Designing a minibinder against YceD

The target is YceD, the large ribosomal RNA subunit accumulation protein from Cardiobacteriaceae. The site combines a hydrophobic, methionine-bearing loop with neighbouring helices and strands, bordered by several glutamates.

Target sequence: MRPLATQAPQFIDPWNFAQGRKTLCATLPLCDTQEVKQWVKKDDVVSFHIKGMIDEYRQPHLMGSFALTLTLQCQRCLNAMQWPLEHEFDYVLIRDETQEDKVEGNSETLICTENTMDLVWFLEEEILLAMPMIAKHDNCLPPAHVNEKLPSSEHPFAALKEMMKSKEQP

Starting binder, 74 residues: GSKFEEAYDKIEEILEKVIKSGSPEDMIKAPSKIKEVLESYGISLEEFLKNYPNFKLNYLGLLKRVKKAKKYFQ

Every structure and binding effect described here is inferred by computation rather than observed. Each variant is made from, and compared with, the best design so far, called the parent sequence.

1. Binder Leu57, on helix 4, nestles among the target's Glu35, Trp39, Leu128 and Met131. Is Leu57 to Val bad news for binding? Yes, predicted binding suffers. No reliable pose emerges, but valine is probably too short to fill this largely hydrophobic hollow.

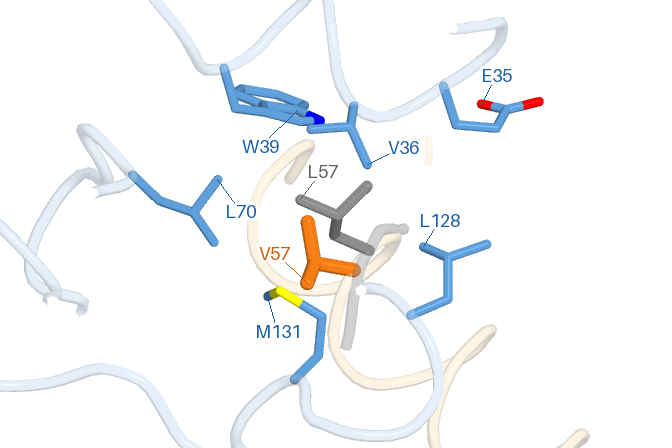
Leu57 to Val on the parent's pose, with the old side chain gray, the new one orange, and target residues including Trp39, Leu128 and Met131 blue. In every panel, a dashed line is a polar contact in that particular model; the discussion ignores those that don't recur across predictions.

2. Binder Glu12, on helix 1, touches target Ile134 and forms a salt bridge with Lys136. Does binding rise after Glu12 to Asp? No, the prediction stays flat, and Glu12 remains. The shorter acid trades both contacts for a hydrogen bond to target Gln75, perhaps an even exchange.

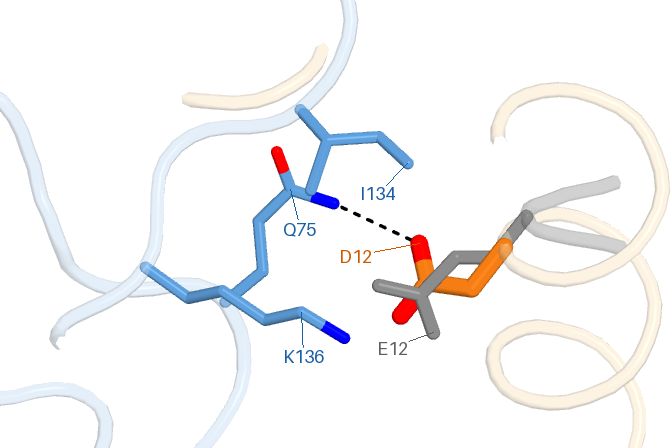
Glu12 to Asp, with target Gln75, Ile134 and Lys136.

3. Binder Tyr8, also on helix 1, rests against target Gln75 and hydrogen-bonds to it. Could you say whether Tyr8 to Gly is favourable? It is computed to be neutral, so Tyr8 stays. The pose shifts and glycine only grazes target Phe157, suggesting that the Gln75 contact is dispensable.

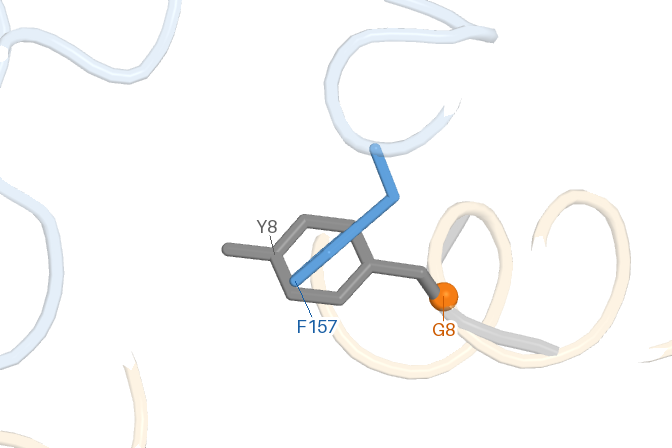
Tyr8 to Gly near target Phe157, with the parent laid onto the variant's pose.

4. Binder Asn54, early in helix 4, touches target Trp39, Leu72 and Gln73 and hydrogen-bonds to the Gln73 backbone. Does binding survive Asn54 to Gly intact? Yes, and it is predicted to improve, so Gly54 enters the parent sequence. Glycine bonds to Gln73 through its own backbone, while binder Leu57 gains target Val36 and binder Pro53 leaves Trp39. Removing the side chain may let the helix settle more comfortably.

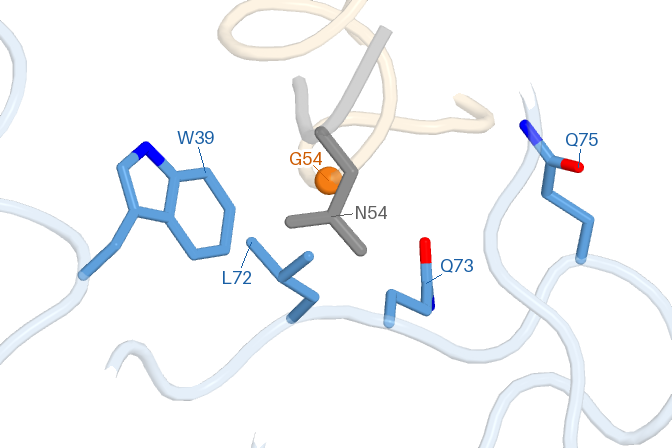
Asn54 to Gly, with target Trp39, Leu72, Gln73 and Gln75.

5. Binder Leu57 now touches target Val36 as well as Glu35, Trp39, Leu128 and Met131. Does Leu57 to Tyr spell trouble? Yes, modelled binding suffers badly, with no dependable pose. Tyrosine is probably too bulky and polar. Since valine also loses, the hollow seems to select for leucine's size and shape.

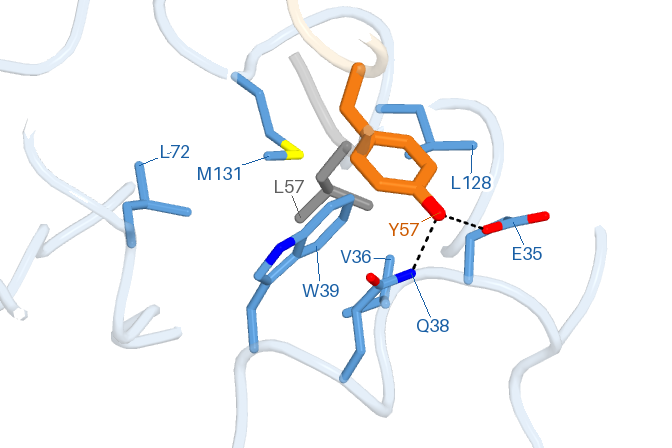
Leu57 to Tyr, with target residues including Val36, Trp39, Leu128 and Met131.

6. On helix 4, binder Lys56 forms a salt bridge with target Glu35. Binder Arg65 leans on target Leu129 and hydrogen-bonds to the backbones of Leu129 and Met131. Does binding rise after Lys56 to Glu together with Arg65 to Lys? Yes, it is predicted to rise, and both mutations are carried forward. Lys65 keeps the backbone bonds and adds contact with target Met133. Glu56 touches target Trp39 but sits near the like-charged Glu35, normally a penalty. This variant alone cannot tell us which mutation helps.

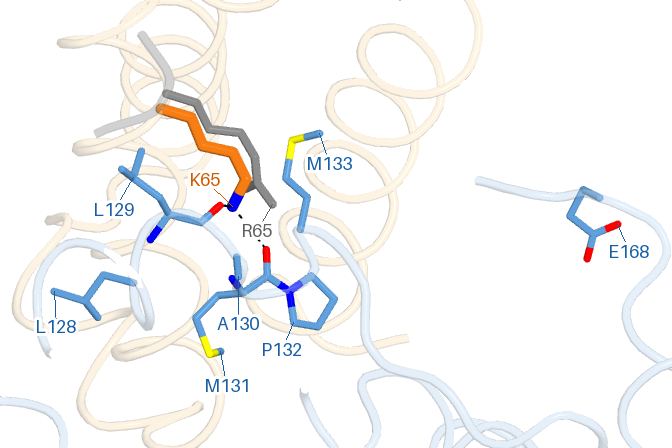
Arg65 to Lys, with target residues including Leu129, Met131 and Met133.

7. Binder Gly54 meets target Gln73 through a backbone hydrogen bond. Would you call Gly54 to Tyr favourable? No, it is computed to be strongly unfavourable. The ring reaches target Trp39, Thr71, Leu72, Gln73 and Ala80, but binder Leu57 loses target Leu128, and binder Tyr8 loses its bond to Gln75. Bulk here may prop the helix out of its seat.

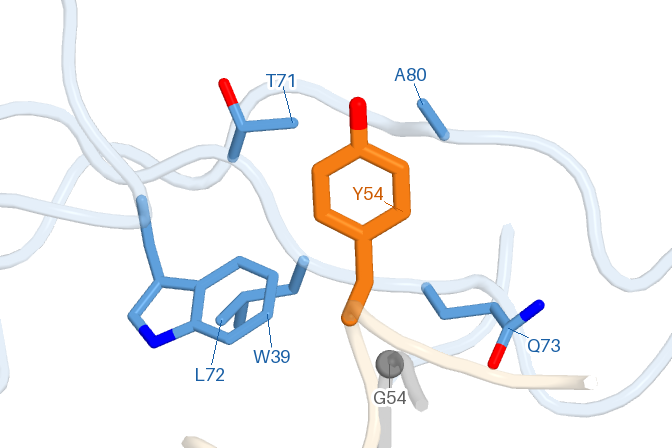
Gly54 to Tyr, with target Trp39, Thr71, Leu72, Gln73 and Ala80.

8. Binder Glu16, on helix 1, touches target Ile134 and pairs with Lys136, while binder Leu60, on helix 4, lies against target Glu35. Does binding survive Glu16 to Asp plus Leu60 to Ile intact? No, it is expected to weaken. Asp16 loses the salt bridge and scarcely reaches Ile134, while Ile60 keeps Glu35 and adds target Leu128. The shorter acid or isoleucine's poorer fit to a helix could be responsible.

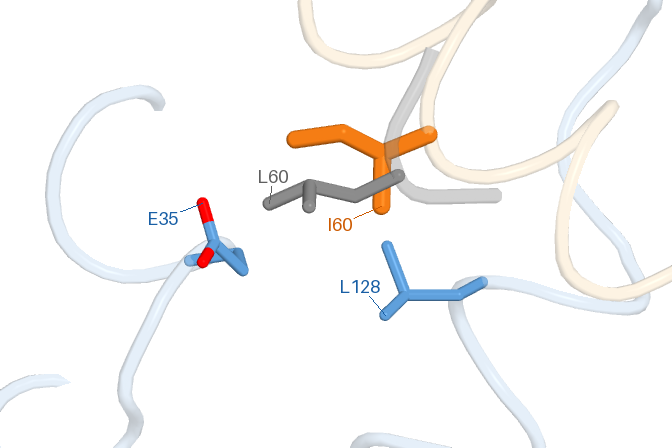
Leu60 to Ile, with target Glu35 and Leu128.

9. Binder Lys65 bonds to the target backbone at Leu129 and Met131 and presses against Leu129 and Met133. Is Lys65 to Arg bad news? Yes, predicted binding suffers. Arginine keeps the hydrogen bonds, but the pose shifts and the Met133 contact goes. With Glu56 unchanged, this isolates a benefit of lysine, whose slimmer tip may fit the loop better.

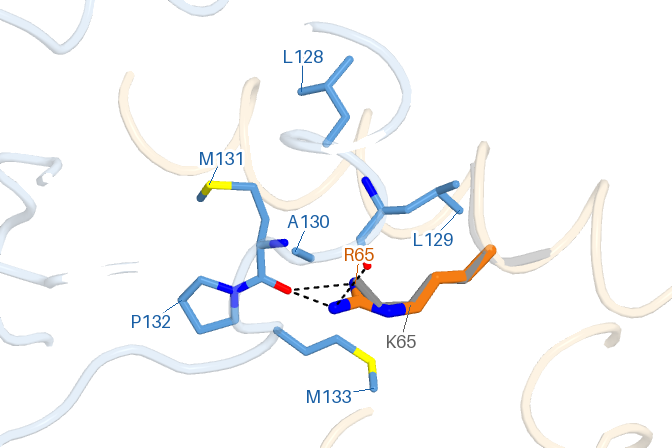
Lys65 to Arg, with target Leu128 through Met133.

10. On helix 4, binder Gly61 just brushes target Leu128 and Met131. Binder Lys64 lies across target Glu125, Leu128 and Leu129, forming a salt bridge with the glutamate. Does binding rise after Gly61 to Trp with Lys64 to His? No, it falls steeply in the prediction, leaving no trustworthy pose. Tryptophan may lack room, and histidine may lack lysine's reach and charge, but their effects cannot be separated.

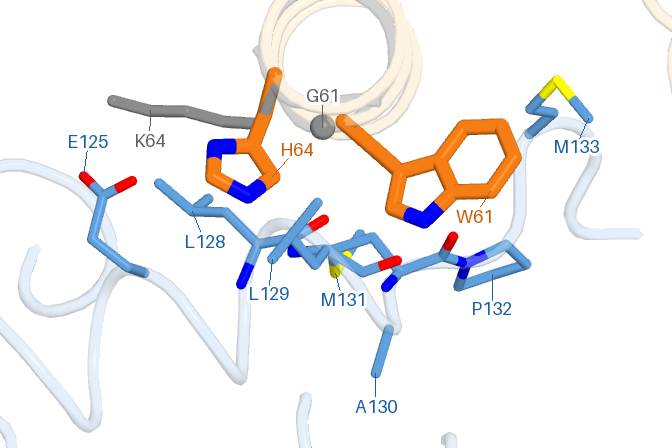
Gly61 to Trp and Lys64 to His on the parent's pose, with target Glu125 and Leu128 through Met133.

11. Binder Lys64 still pairs with target Glu125. Further along helix 4, Lys71 pairs with target Glu100 and hydrogen-bonds to Thr109. Is Lys64 to Pro with Lys71 to Arg a favourable change? No, it is modelled as highly unfavourable, and the binder finds no convincing placement. Proline would remove a salt bridge and probably distort the helix, although arginine may share the blame.

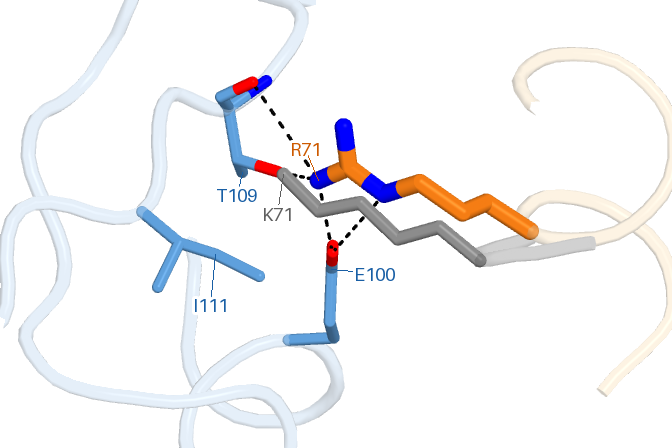
Lys71 to Arg, with target Glu100, Thr109 and Ile111.

12. Binder Glu5, on helix 1, makes no lasting contact with the target. Does binding come through Glu5 to Trp intact? Yes, predicted binding is about the same, and Glu5 stays. Tryptophan meets target Leu78 and Pro143, but this peripheral contact seems to add little.

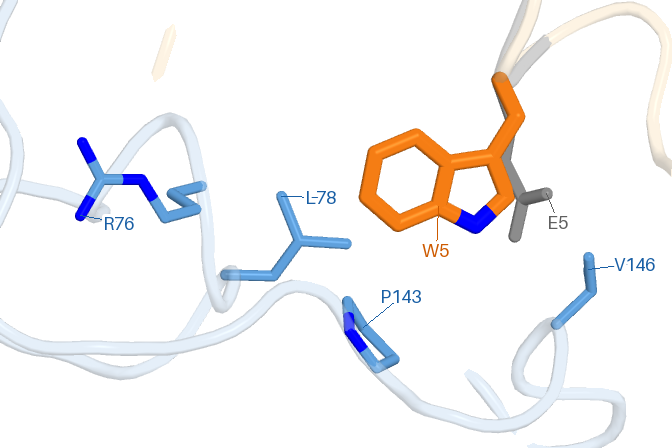
Glu5 to Trp near target Leu78 and Pro143, with the parent laid onto the variant's pose.

13. Binder Tyr52, in the loop before helix 4, rests on target Leu78. Does Tyr52 to Val hurt? Yes, computed binding suffers greatly. Without a reliable pose the cause is uncertain, but valine may fall short of Leu78 or change how the loop positions the helix.

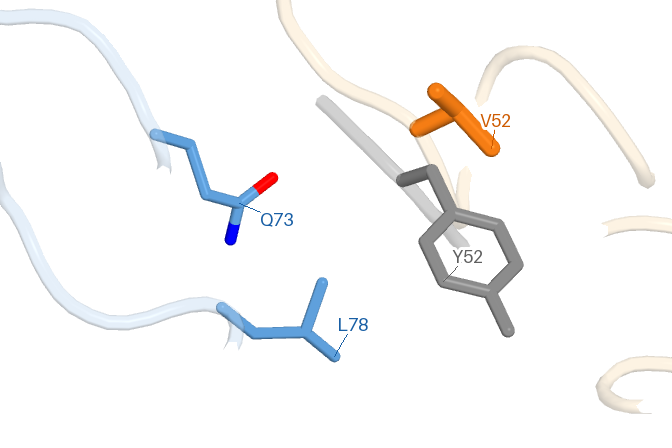
Tyr52 to Val on the parent's pose, with target Gln73 and Leu78.

14. Binder Asn58, on helix 4, hydrogen-bonds to the backbone of target Pro132. Does binding rise after Asn58 to Leu? Yes, predicted binding rises sharply, and Leu58 joins the parent sequence. Leucine sits against Pro132, and the gain comes despite losing that bond and those from binder Tyr8 to target Gln75 and binder Tyr72 to the target's Thr109 side chain. A nonpolar side chain probably suits this greasy loop better than an amide that must shed water.

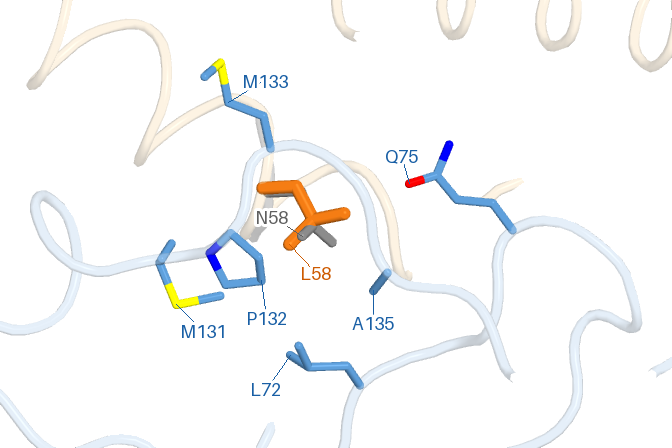
Asn58 to Leu, with target residues including Leu72, Met131, Pro132 and Met133.

15. Binder Gly54 bonds to target Gln73, and binder Leu58 touches target Pro132. Could Gly54 to Asn with Leu58 to Phe be favourable? No, the prediction is strongly unfavourable. Asn54 touches Gln73 and bonds to its backbone, and Phe58 spreads over target Leu72, Met131, Pro132, Met133 and Ala135. Yet the pose shifts, and binder Met27, Tyr52 and Leu57 lose target Met133, Leu78 and Val36, respectively. The combined bulk may displace the binder, though phenylalanine's own share is unknown.

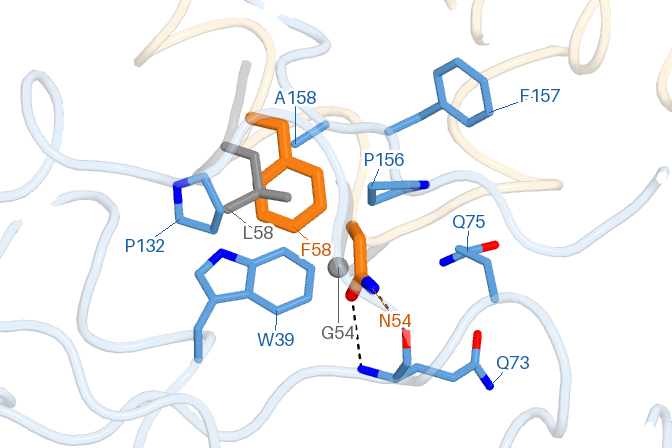
Gly54 to Asn and Leu58 to Phe, with target residues including Trp39, Gln73 and Pro132.

16. Binder Glu56 still sits near the like charge of target Glu35. Does binding survive Glu56 to Val? Yes, it is predicted to be intact but no better, so Glu56 stays. Valine removes the repulsion and touches target Trp39 and Pro156. These contacts do not explain the lack of a gain.

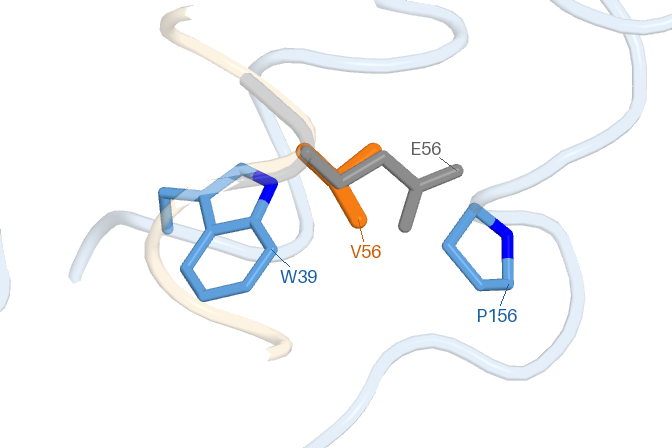
Glu56 to Val near target Trp39 and Pro156, with the parent laid onto the variant's pose.

The best design carries Asn54 to Gly, Lys56 to Glu, Asn58 to Leu and Arg65 to Lys. It is predicted to bind far better than the starting binder, with a confidently modelled interface.

Final sequence: GSKFEEAYDKIEEILEKVIKSGSPEDMIKAPSKIKEVLESYGISLEEFLKNYPGFELLYLGLLKKVKKAKKYFQ

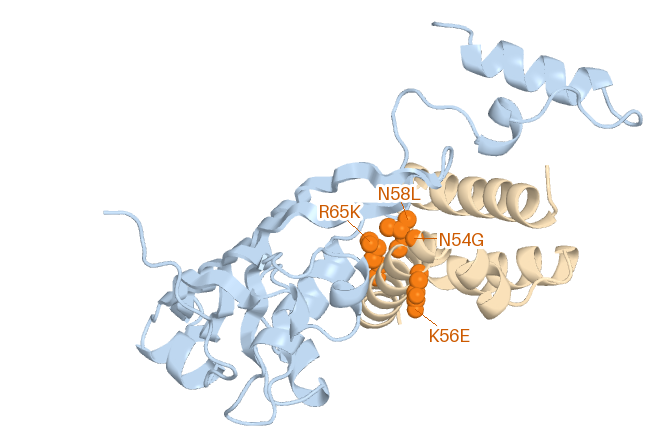
The final complex, with the target pale blue, the binder pale orange and the side chains that differ from the start as orange spheres.

So what does this target want? The predictions favour an interface carried by binder helix 4, with Leu57 among target Val36, Trp39, Leu128 and Met131, and Leu58 against Pro132. They prefer glycine at binder position 54, lysine at 65 against the target backbone, and Tyr52 beside target Leu78. Binder Lys64, Lys68 and Lys71 meet the target's acidic border, while binder Leu15, Val18, Ile19 and Met27 cover the Met133 and Ile134 patch, though none of these is tested alone.

Binder positions 5, 8, 12 and 56 tolerate the mutations tried. The predictions argue against bulk at 54, a smaller or larger side chain at 57, and trimming Tyr52. Paired mutations also suggest caution with aromatic rings at 58 or 61, with replacing Lys64, and with altering Glu16 and Leu60 together. Extra contacts appear to be worth little if they unseat the central helix.